Scientist: The target is phosphoribosyl-ATP pyrophosphatase from Methylibium petroleiphilum, and the site is a mostly helical surface with an adjoining loop. The binder is a nanobody, numbered sequentially rather than by an antibody scheme.

Target sequence: MSGDDTLARLAAVIESRRGGDPEASYVARLFHKGTDAILKKVGEEATEFVMAAKDGDRPKIVAEAADLWFHAMVALAHFGLTPAQVLAELERREGQSGLEEFALRKVRGREAESTKESGP

Starting binder: EVQLVESGGGLVQAGGSLRLFCAASGFTVSDYAMAWLRQAPGKRREWVATIFQDGDTFYADSVKDRFTISRDNAKNTVSLQMNSLKPEDTAIYFCARGNFYGDVSDVSSYDYWGQGTQVTVSS

A model of the two together, with the target as the first chain:
């Protein structure tokens, strides 16, 4: 049994619908309709997520976030991109933040030692 | 708790019409893909029609132009209007809930099912 990576499995399912029968698959129909239809769905789901959040409906917030993420993954696939590339970008930013924080700690440590030696 | 309860089945003459209803509880029908599937004696369960959250509809070739799936958000129900019925439409009809990414004809695309309602079309 392969690992439990839901985003990777969903990305594979979405990709498998490319060029498929628009009368048999919702995703295949979106690909058939093209860019504007796909992007419209992303915008619509984003609005539904905001509305659910403003209503404070916790289960619906999760449902609408899932719908938004799903349609964003369809859009990524339409442009030849994957959720893994998005995760890699987020990870890159986290690593840069960590390096910046590490550098700041190093500078602050030196300043603290200088203060101790300077002070009384 | 998620529940789907079908009704409206019965005996009808060939060429006749029948309307099936599916009452949903525990969730909002407009938040999901909702479908009708059917199982004839000795056959595998087969897909009939699906309505997606945005109202887009899909139909099996065998029922296209004869059946209409629709949704009543105020009553939280899904219905199937069946016209020009044929003896080969005889089956147990199931209401089911699904998602965006499943093939409409794949039974595994649906995670909740009703008990079914019998439709019998006599010649």
């Amino acid at each position: 049994m392969s690992g439990d990576d839901t985003l990777a499995r969903l990305a594979a399912v979405i990709e498998s619908r490319r060029g498929g029968d628009p009368e048999a698959s919702y995703v295949a129909r979106l690909f058939h309709k093209g860019t504007d239809a796909i992007l419209k769905k992303v915008g619509e789901e984003a609005t539904e997520f905001v509305m659910a959040a403003k209503d404070g409906d916790r289960p619906k917030i999760v449902a609408e976030a899932a719908d938004l993420w799903f349609h964003a993954m369809v859009a990524l696939a339409h442009f030849g991109l994957t959720p893994a590339q998005v995760l890699a970008e987020l990870e890159r930013r986290e690593g840069q933040s960590g390096l910046e924080e590490f550098a700041l700690r190093k500078v602050r440590g030196r300043e603290a030692e200088s203060t101790k030696e300077s002070g009384p | 708790e998620v529940q789907l309860v079908e009704s409206g089945g019965g005996l009808v003459q060939a060429g006749g019409s029948l309307r099936l209803f599916c009452a949903a509880s525990g969730f909002t029908v407009s938040d999901y893909a909702m479908a009708w599937l059917r199982q004839a004696p000795g056959k595998r369960r087969e897909w009939v029609a699906t309505i997606f959250q945005d109202g887009d509809t899909f139909y099996a070739d065998s029922v296209k132009d004869r059946f209409t799936i629709s949704r009543d958000n105020a009553k939280n129900t899904v219905s199937l209007q069946m016209n020009s019925l044929k003896p080969e439409d005889t089956a147990i009809y199931f209401c089911a809930r699904g998602n965006f990414y499943g093939d409409v004809s794949d039974v595994s695309s649906y995670d909740y099912w009703g008990q079914g309602t019998q439709v019998t079309v006599s010649s």

Colleague: Every structure and binding effect I describe is computed, not measured. Each candidate is compared with the baseline, the best design so far.

Scientist: Would the binder mutation D56F make binding weaker or stronger?

Colleague: Weaker, the prediction says. Asp56, in the binder's CDR2, lies against target Arg29 and forms salt bridges with it and Lys33. Phenylalanine cannot pair with those positive charges, which may explain the loss. The candidate has no reliable modelled pose, and Asp56 stays.

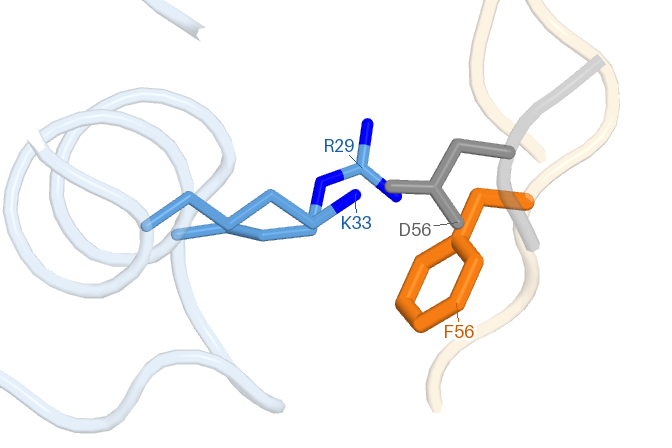
D56F beside target Arg29 and Lys33, with the old side chain gray, the new one orange and target residues blue. Here and below, any dashes link polar atoms that lie close in one sampled model; the description keeps to bonds found in a majority of the models.

Scientist: What would you expect from F52D?

Colleague: Expect weaker binding. The binder's Phe52, also in CDR2, rests against target Tyr26. The candidate's placement is uncertain, but a small, charged aspartate is probably a poor substitute for that aromatic contact.

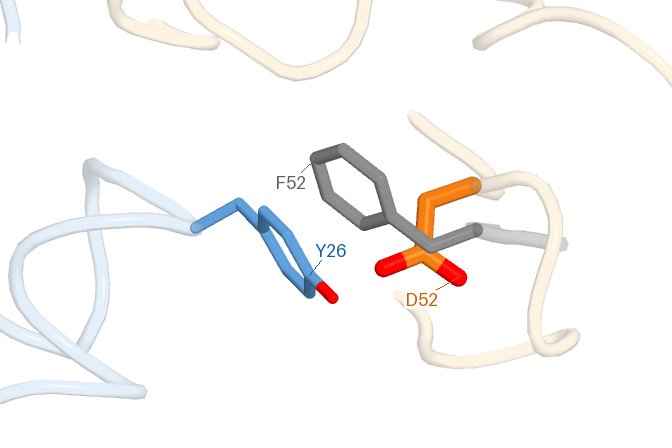
F52D with target Tyr26.

Scientist: How would you characterise D56I?

Colleague: Predicted binding is impaired, again without a dependable pose. Both an aromatic and a branched hydrophobic side chain fall short here, suggesting that Asp56's charge is what suits target Arg29 and Lys33.

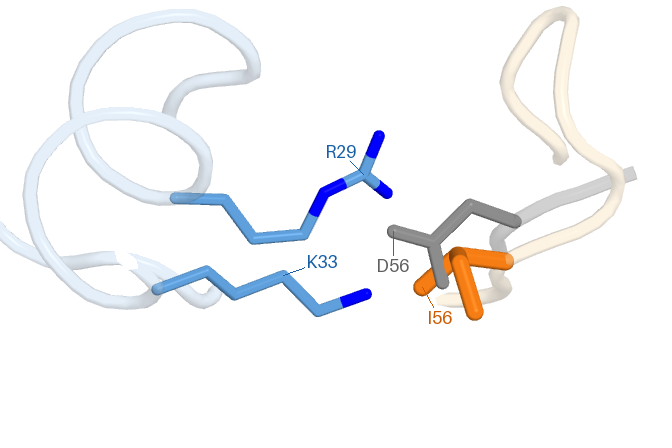
D56I with target Arg29 and Lys33.

Scientist: True or false: D31R and the baseline bind about equally?

Colleague: False; the candidate is predicted to bind far better. Asp31, in CDR1, pairs with target Lys60 but sits near the like charge of Glu64. Arg31 instead forms salt bridges with target Glu45, Glu48, Glu64 and Asp67, and leans on Glu48. It probably turns repulsion into attraction across an acidic patch.

The pose also shifts. Binder Tyr32 gains a hydrogen bond to target Asp67, and binder Phe52 reaches target Glu23 and Ser25. Binder Asp56 and Phe58 let go of target Lys33 and Ser25, respectively. D31R enters the baseline.

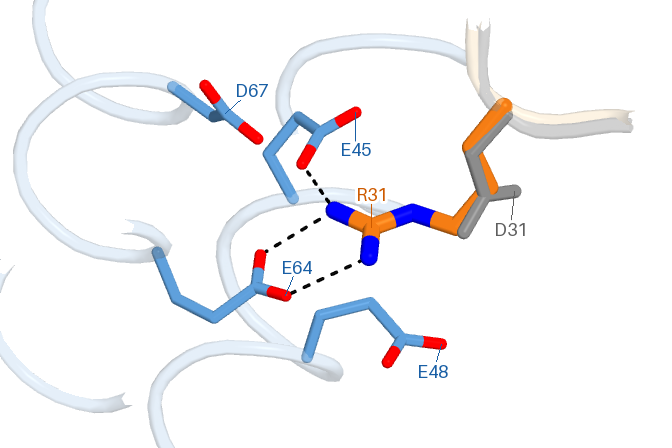
D31R with target Glu45, Glu48, Glu64 and Asp67, the old binder overlaid on the new pose.

Scientist: Does Y101W favour binding or disfavour it?

Colleague: It favours it, in the prediction. Tyr101, in CDR3, nestles against target Leu10, Val13 and Phe70, with a backbone hydrogen bond to Arg17. Tryptophan keeps the same partners, so the contacts alone don't explain the gain, though its larger ring may cover this hydrophobic patch better. The baseline becomes D31R+Y101W.

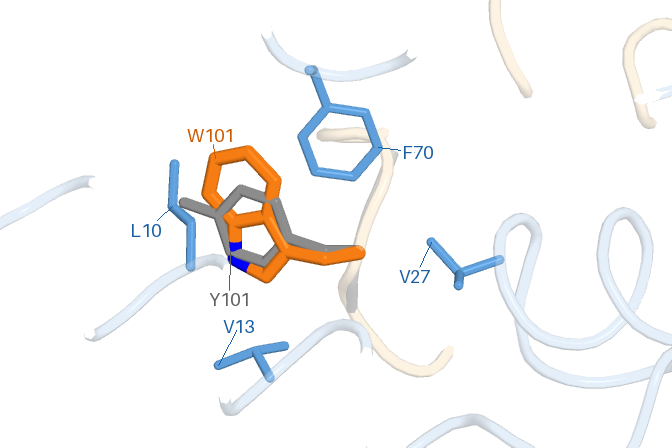
Y101W with target Leu10, Val13, Val27 and Phe70.

Scientist: Would R31S bind more weakly than that baseline, or more strongly?

Colleague: More weakly, as modelled. Serine only grazes target Glu48, and arginine's salt bridges disappear. Since serine is neutral, this suggests that arginine contributes attraction of its own, beyond removing the starting negative charge. Arg31 stays.

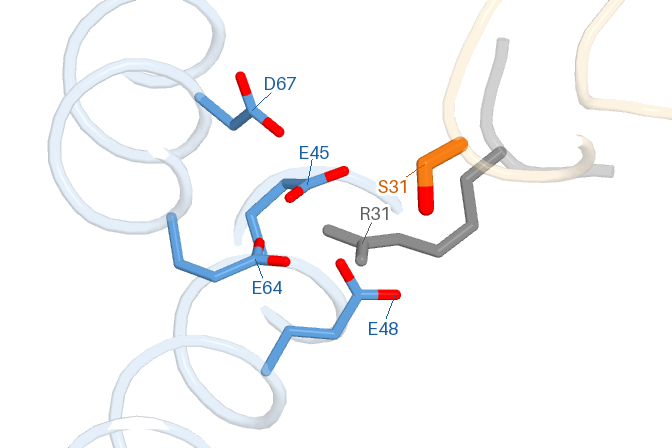
R31S with target Glu45, Glu48, Glu64 and Asp67.

Scientist: What should I expect with G102A?

Colleague: Expect much weaker binding. Gly102, in CDR3, lightly brushes target Arg17, Ala24 and Ser25. Alanine brushes Ala24, Ser25 and Tyr26, while binder Tyr32 loses its packing against target Asp67. Such small changes hardly account for the drop. Perhaps the loop needs a backbone shape that glycine adopts more easily, or has no room for a methyl group.

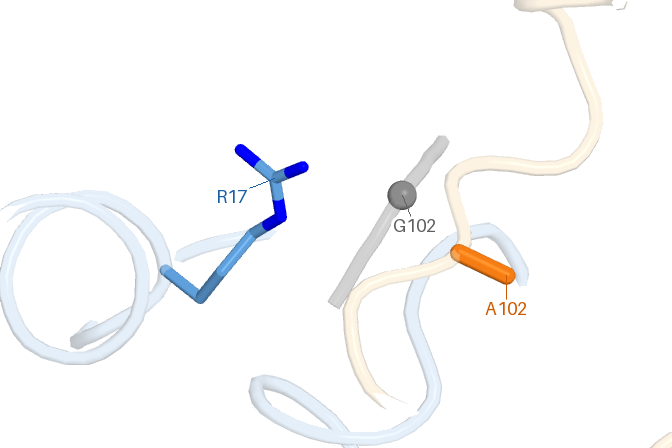
G102A with target Arg17.

Scientist: Characterise F52D on the present baseline.

Colleague: Greatly impaired binding is predicted. Binder Phe52 now lies against target Glu23, Ser25, Tyr26 and Arg29. No trustworthy pose emerges with aspartate, which presumably gives up that broad packing and may also repel Glu23.

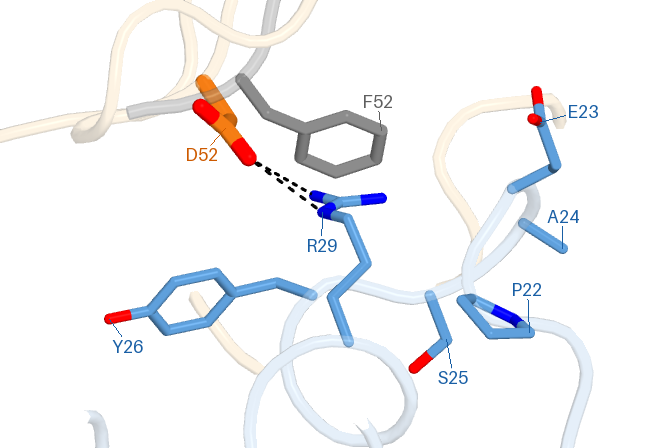
F52D with target Pro22, Glu23, Ala24, Ser25, Tyr26 and Arg29.

Scientist: Suppose I claim Q53W binds about as well as the baseline. True or false?

Colleague: False; its computed binding is far worse. Gln53, in CDR2, sits against target Tyr26. Tryptophan reaches His71 too, but the pose moves. Binder Asp54 gains a salt bridge to target Lys41, binder Thr57 a backbone hydrogen bond to target Arg29, and binder Phe58 contact with target Ser25.

Meanwhile, binder Arg31 loses target Glu48, and binder Tyr32 loses its hydrogen bond to target Asp67. The bulky ring may push the binder out of a better arrangement, despite the added contacts.

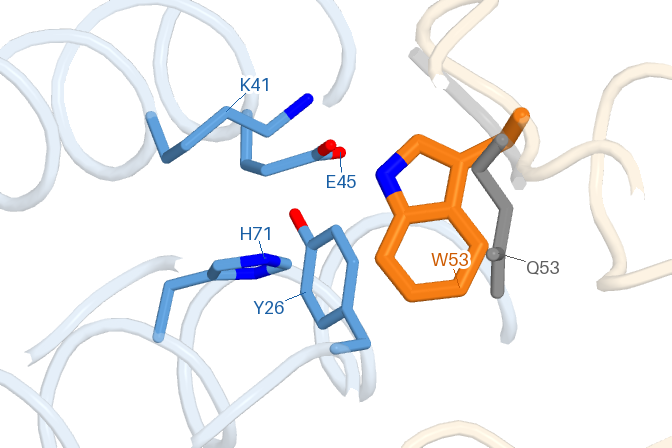
Q53W with target Tyr26, Lys41, Glu45 and His71, the old binder overlaid on the new pose.

Scientist: Is F52R favourable for binding, or unfavourable?

Colleague: Strongly unfavourable, by prediction, and its contacts cannot be assigned reliably. Arginine replaces the ring lying against target Tyr26 and could bring positive charge near target Arg29. With either charge faring poorly, binder position 52 seems to need uncharged packing.

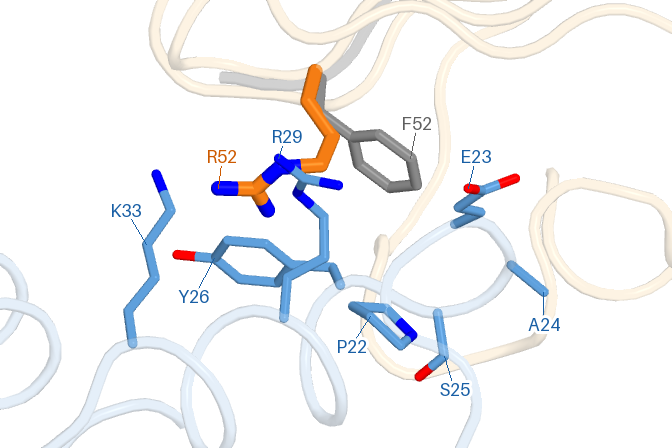
F52R overlaid on the baseline pose, with target residues including Glu23, Tyr26, Arg29 and Lys33.

Scientist: Would Q53R weaken binding or strengthen it?

Colleague: It is predicted to weaken it greatly. There is no clear pose to show what replaces glutamine's contact with target Tyr26. Arginine and tryptophan are both larger than glutamine, so limited room is a plausible common cause. Gln53 stays.

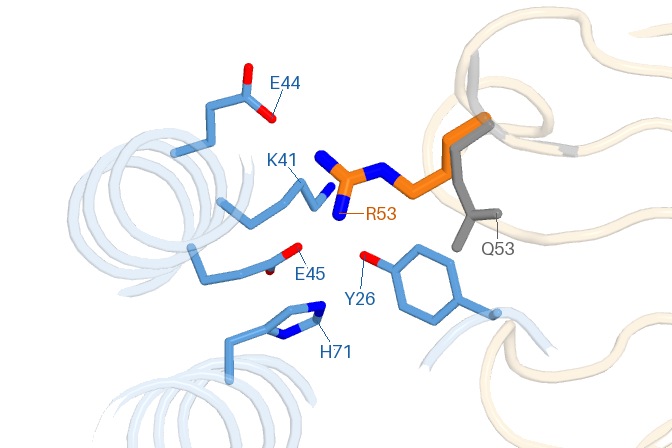
Q53R overlaid on the baseline pose, with target Tyr26, Lys41, Glu44, Glu45 and His71.

Scientist: What would you expect if the binder carried F100I?

Colleague: Expect far weaker binding. Phe100, in CDR3, fits among target Tyr26, Asp67, Phe70 and His71. The isoleucine candidate cannot be placed with confidence. Hydrophobicity alone seems insufficient, and these largely aromatic surroundings probably prefer a flat ring.

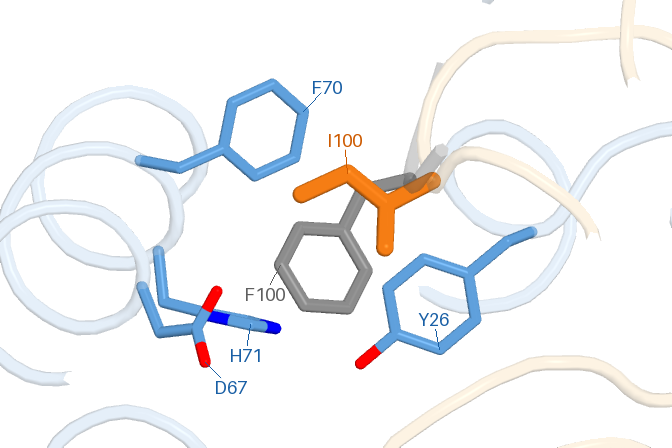
F100I with target Tyr26, Asp67, Phe70 and His71.

Scientist: How would you describe the outcome of R31Y?

Colleague: Modelled binding is impaired. Tyrosine settles against target Ala63, giving up the salt bridges, and the pose shifts. Binder Asp54 gains packing with target Tyr26 and Lys41, plus a hydrogen bond to Tyr26. However, binder Tyr32 loses target Asp67, and binder Phe52 loses target Glu23. As with serine, the missing positive charge is the likely cause.

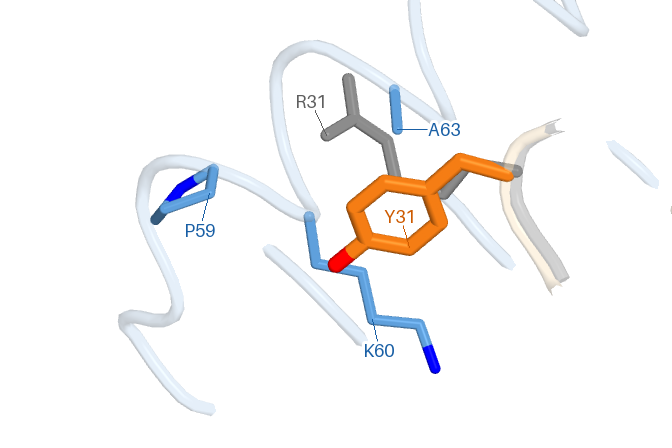
R31Y with target Pro59, Lys60 and Ala63, the old binder overlaid on the new pose.

Scientist: True or false: W101D leaves binding about the same?

Colleague: False; it is predicted to be far worse, with no convincing pose. Aspartate removes the ring covering target Leu10, Val13 and Phe70. Burying a charge there would probably be costly, even with target Arg17 nearby. Trp101 stays.

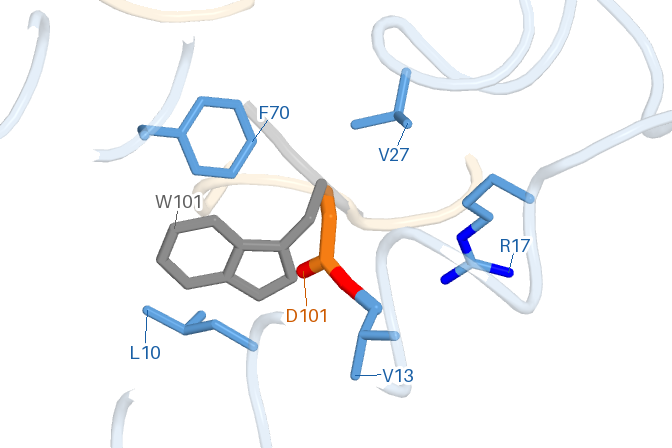
W101D with target Leu10, Val13, Arg17, Val27 and Phe70.

Scientist: Does D103F help binding or hinder it?

Colleague: It helps, according to the prediction. Asp103, in CDR3, only skims target Arg17 and Ala24, forming no salt bridge. Phenylalanine packs against both and against Ser25, so added contact surface seems more useful here than a negative charge. D103F joins the baseline.

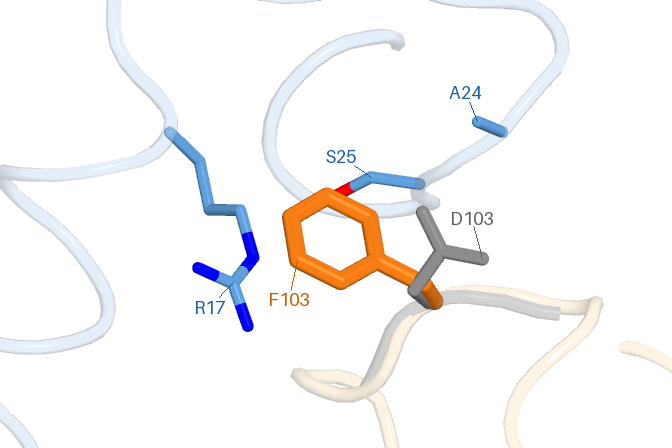
D103F with target Arg17, Ala24 and Ser25.

Scientist: Which candidate ranks best overall?

Colleague: D31R+Y101W+D103F. It is predicted to bind far better than the starting design, with a confidently modelled interface.

Its sequence is: EVQLVESGGGLVQAGGSLRLFCAASGFTVSRYAMAWLRQAPGKRREWVATIFQDGDTFYADSVKDRFTISRDNAKNTVSLQMNSLKPEDTAIYFCARGNFWGFVSDVSSYDYWGQGTQVTVSS

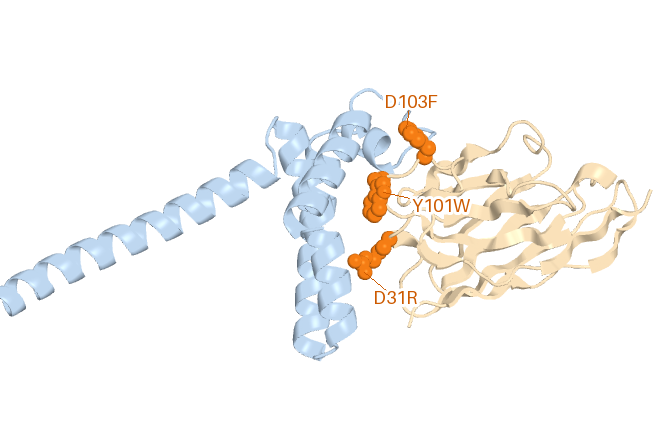
The whole final complex, target pale blue and binder pale orange, with the side chains of D31R+Y101W+D103F as orange spheres.

Scientist: So what does this target want from a binder?

Colleague: In CDR1, the predictions favour a long, positive side chain at position 31, facing target Glu45, Glu48, Glu64 and Asp67. In CDR2, they favour aromatic Phe52 and modestly sized Gln53 against target Tyr26, and acidic Asp56 beside target Arg29.

In CDR3, they favour aromatic rings around Gly102: Phe100 in the target's aromatic cluster, Trp101 over target Leu10, Val13 and Phe70, and Phe103 against target Arg17, Ala24 and Ser25. Binder Tyr32, Asp54, Phe58 and Val104 also make contacts, though no candidate tests them.

The predictions argue against acidic or neutral residues at binder position 31, charge at 52, extra bulk at 53 and hydrophobic replacements at 56. They also discourage giving up the rings at 100 and 101, or adding even a methyl group at 102.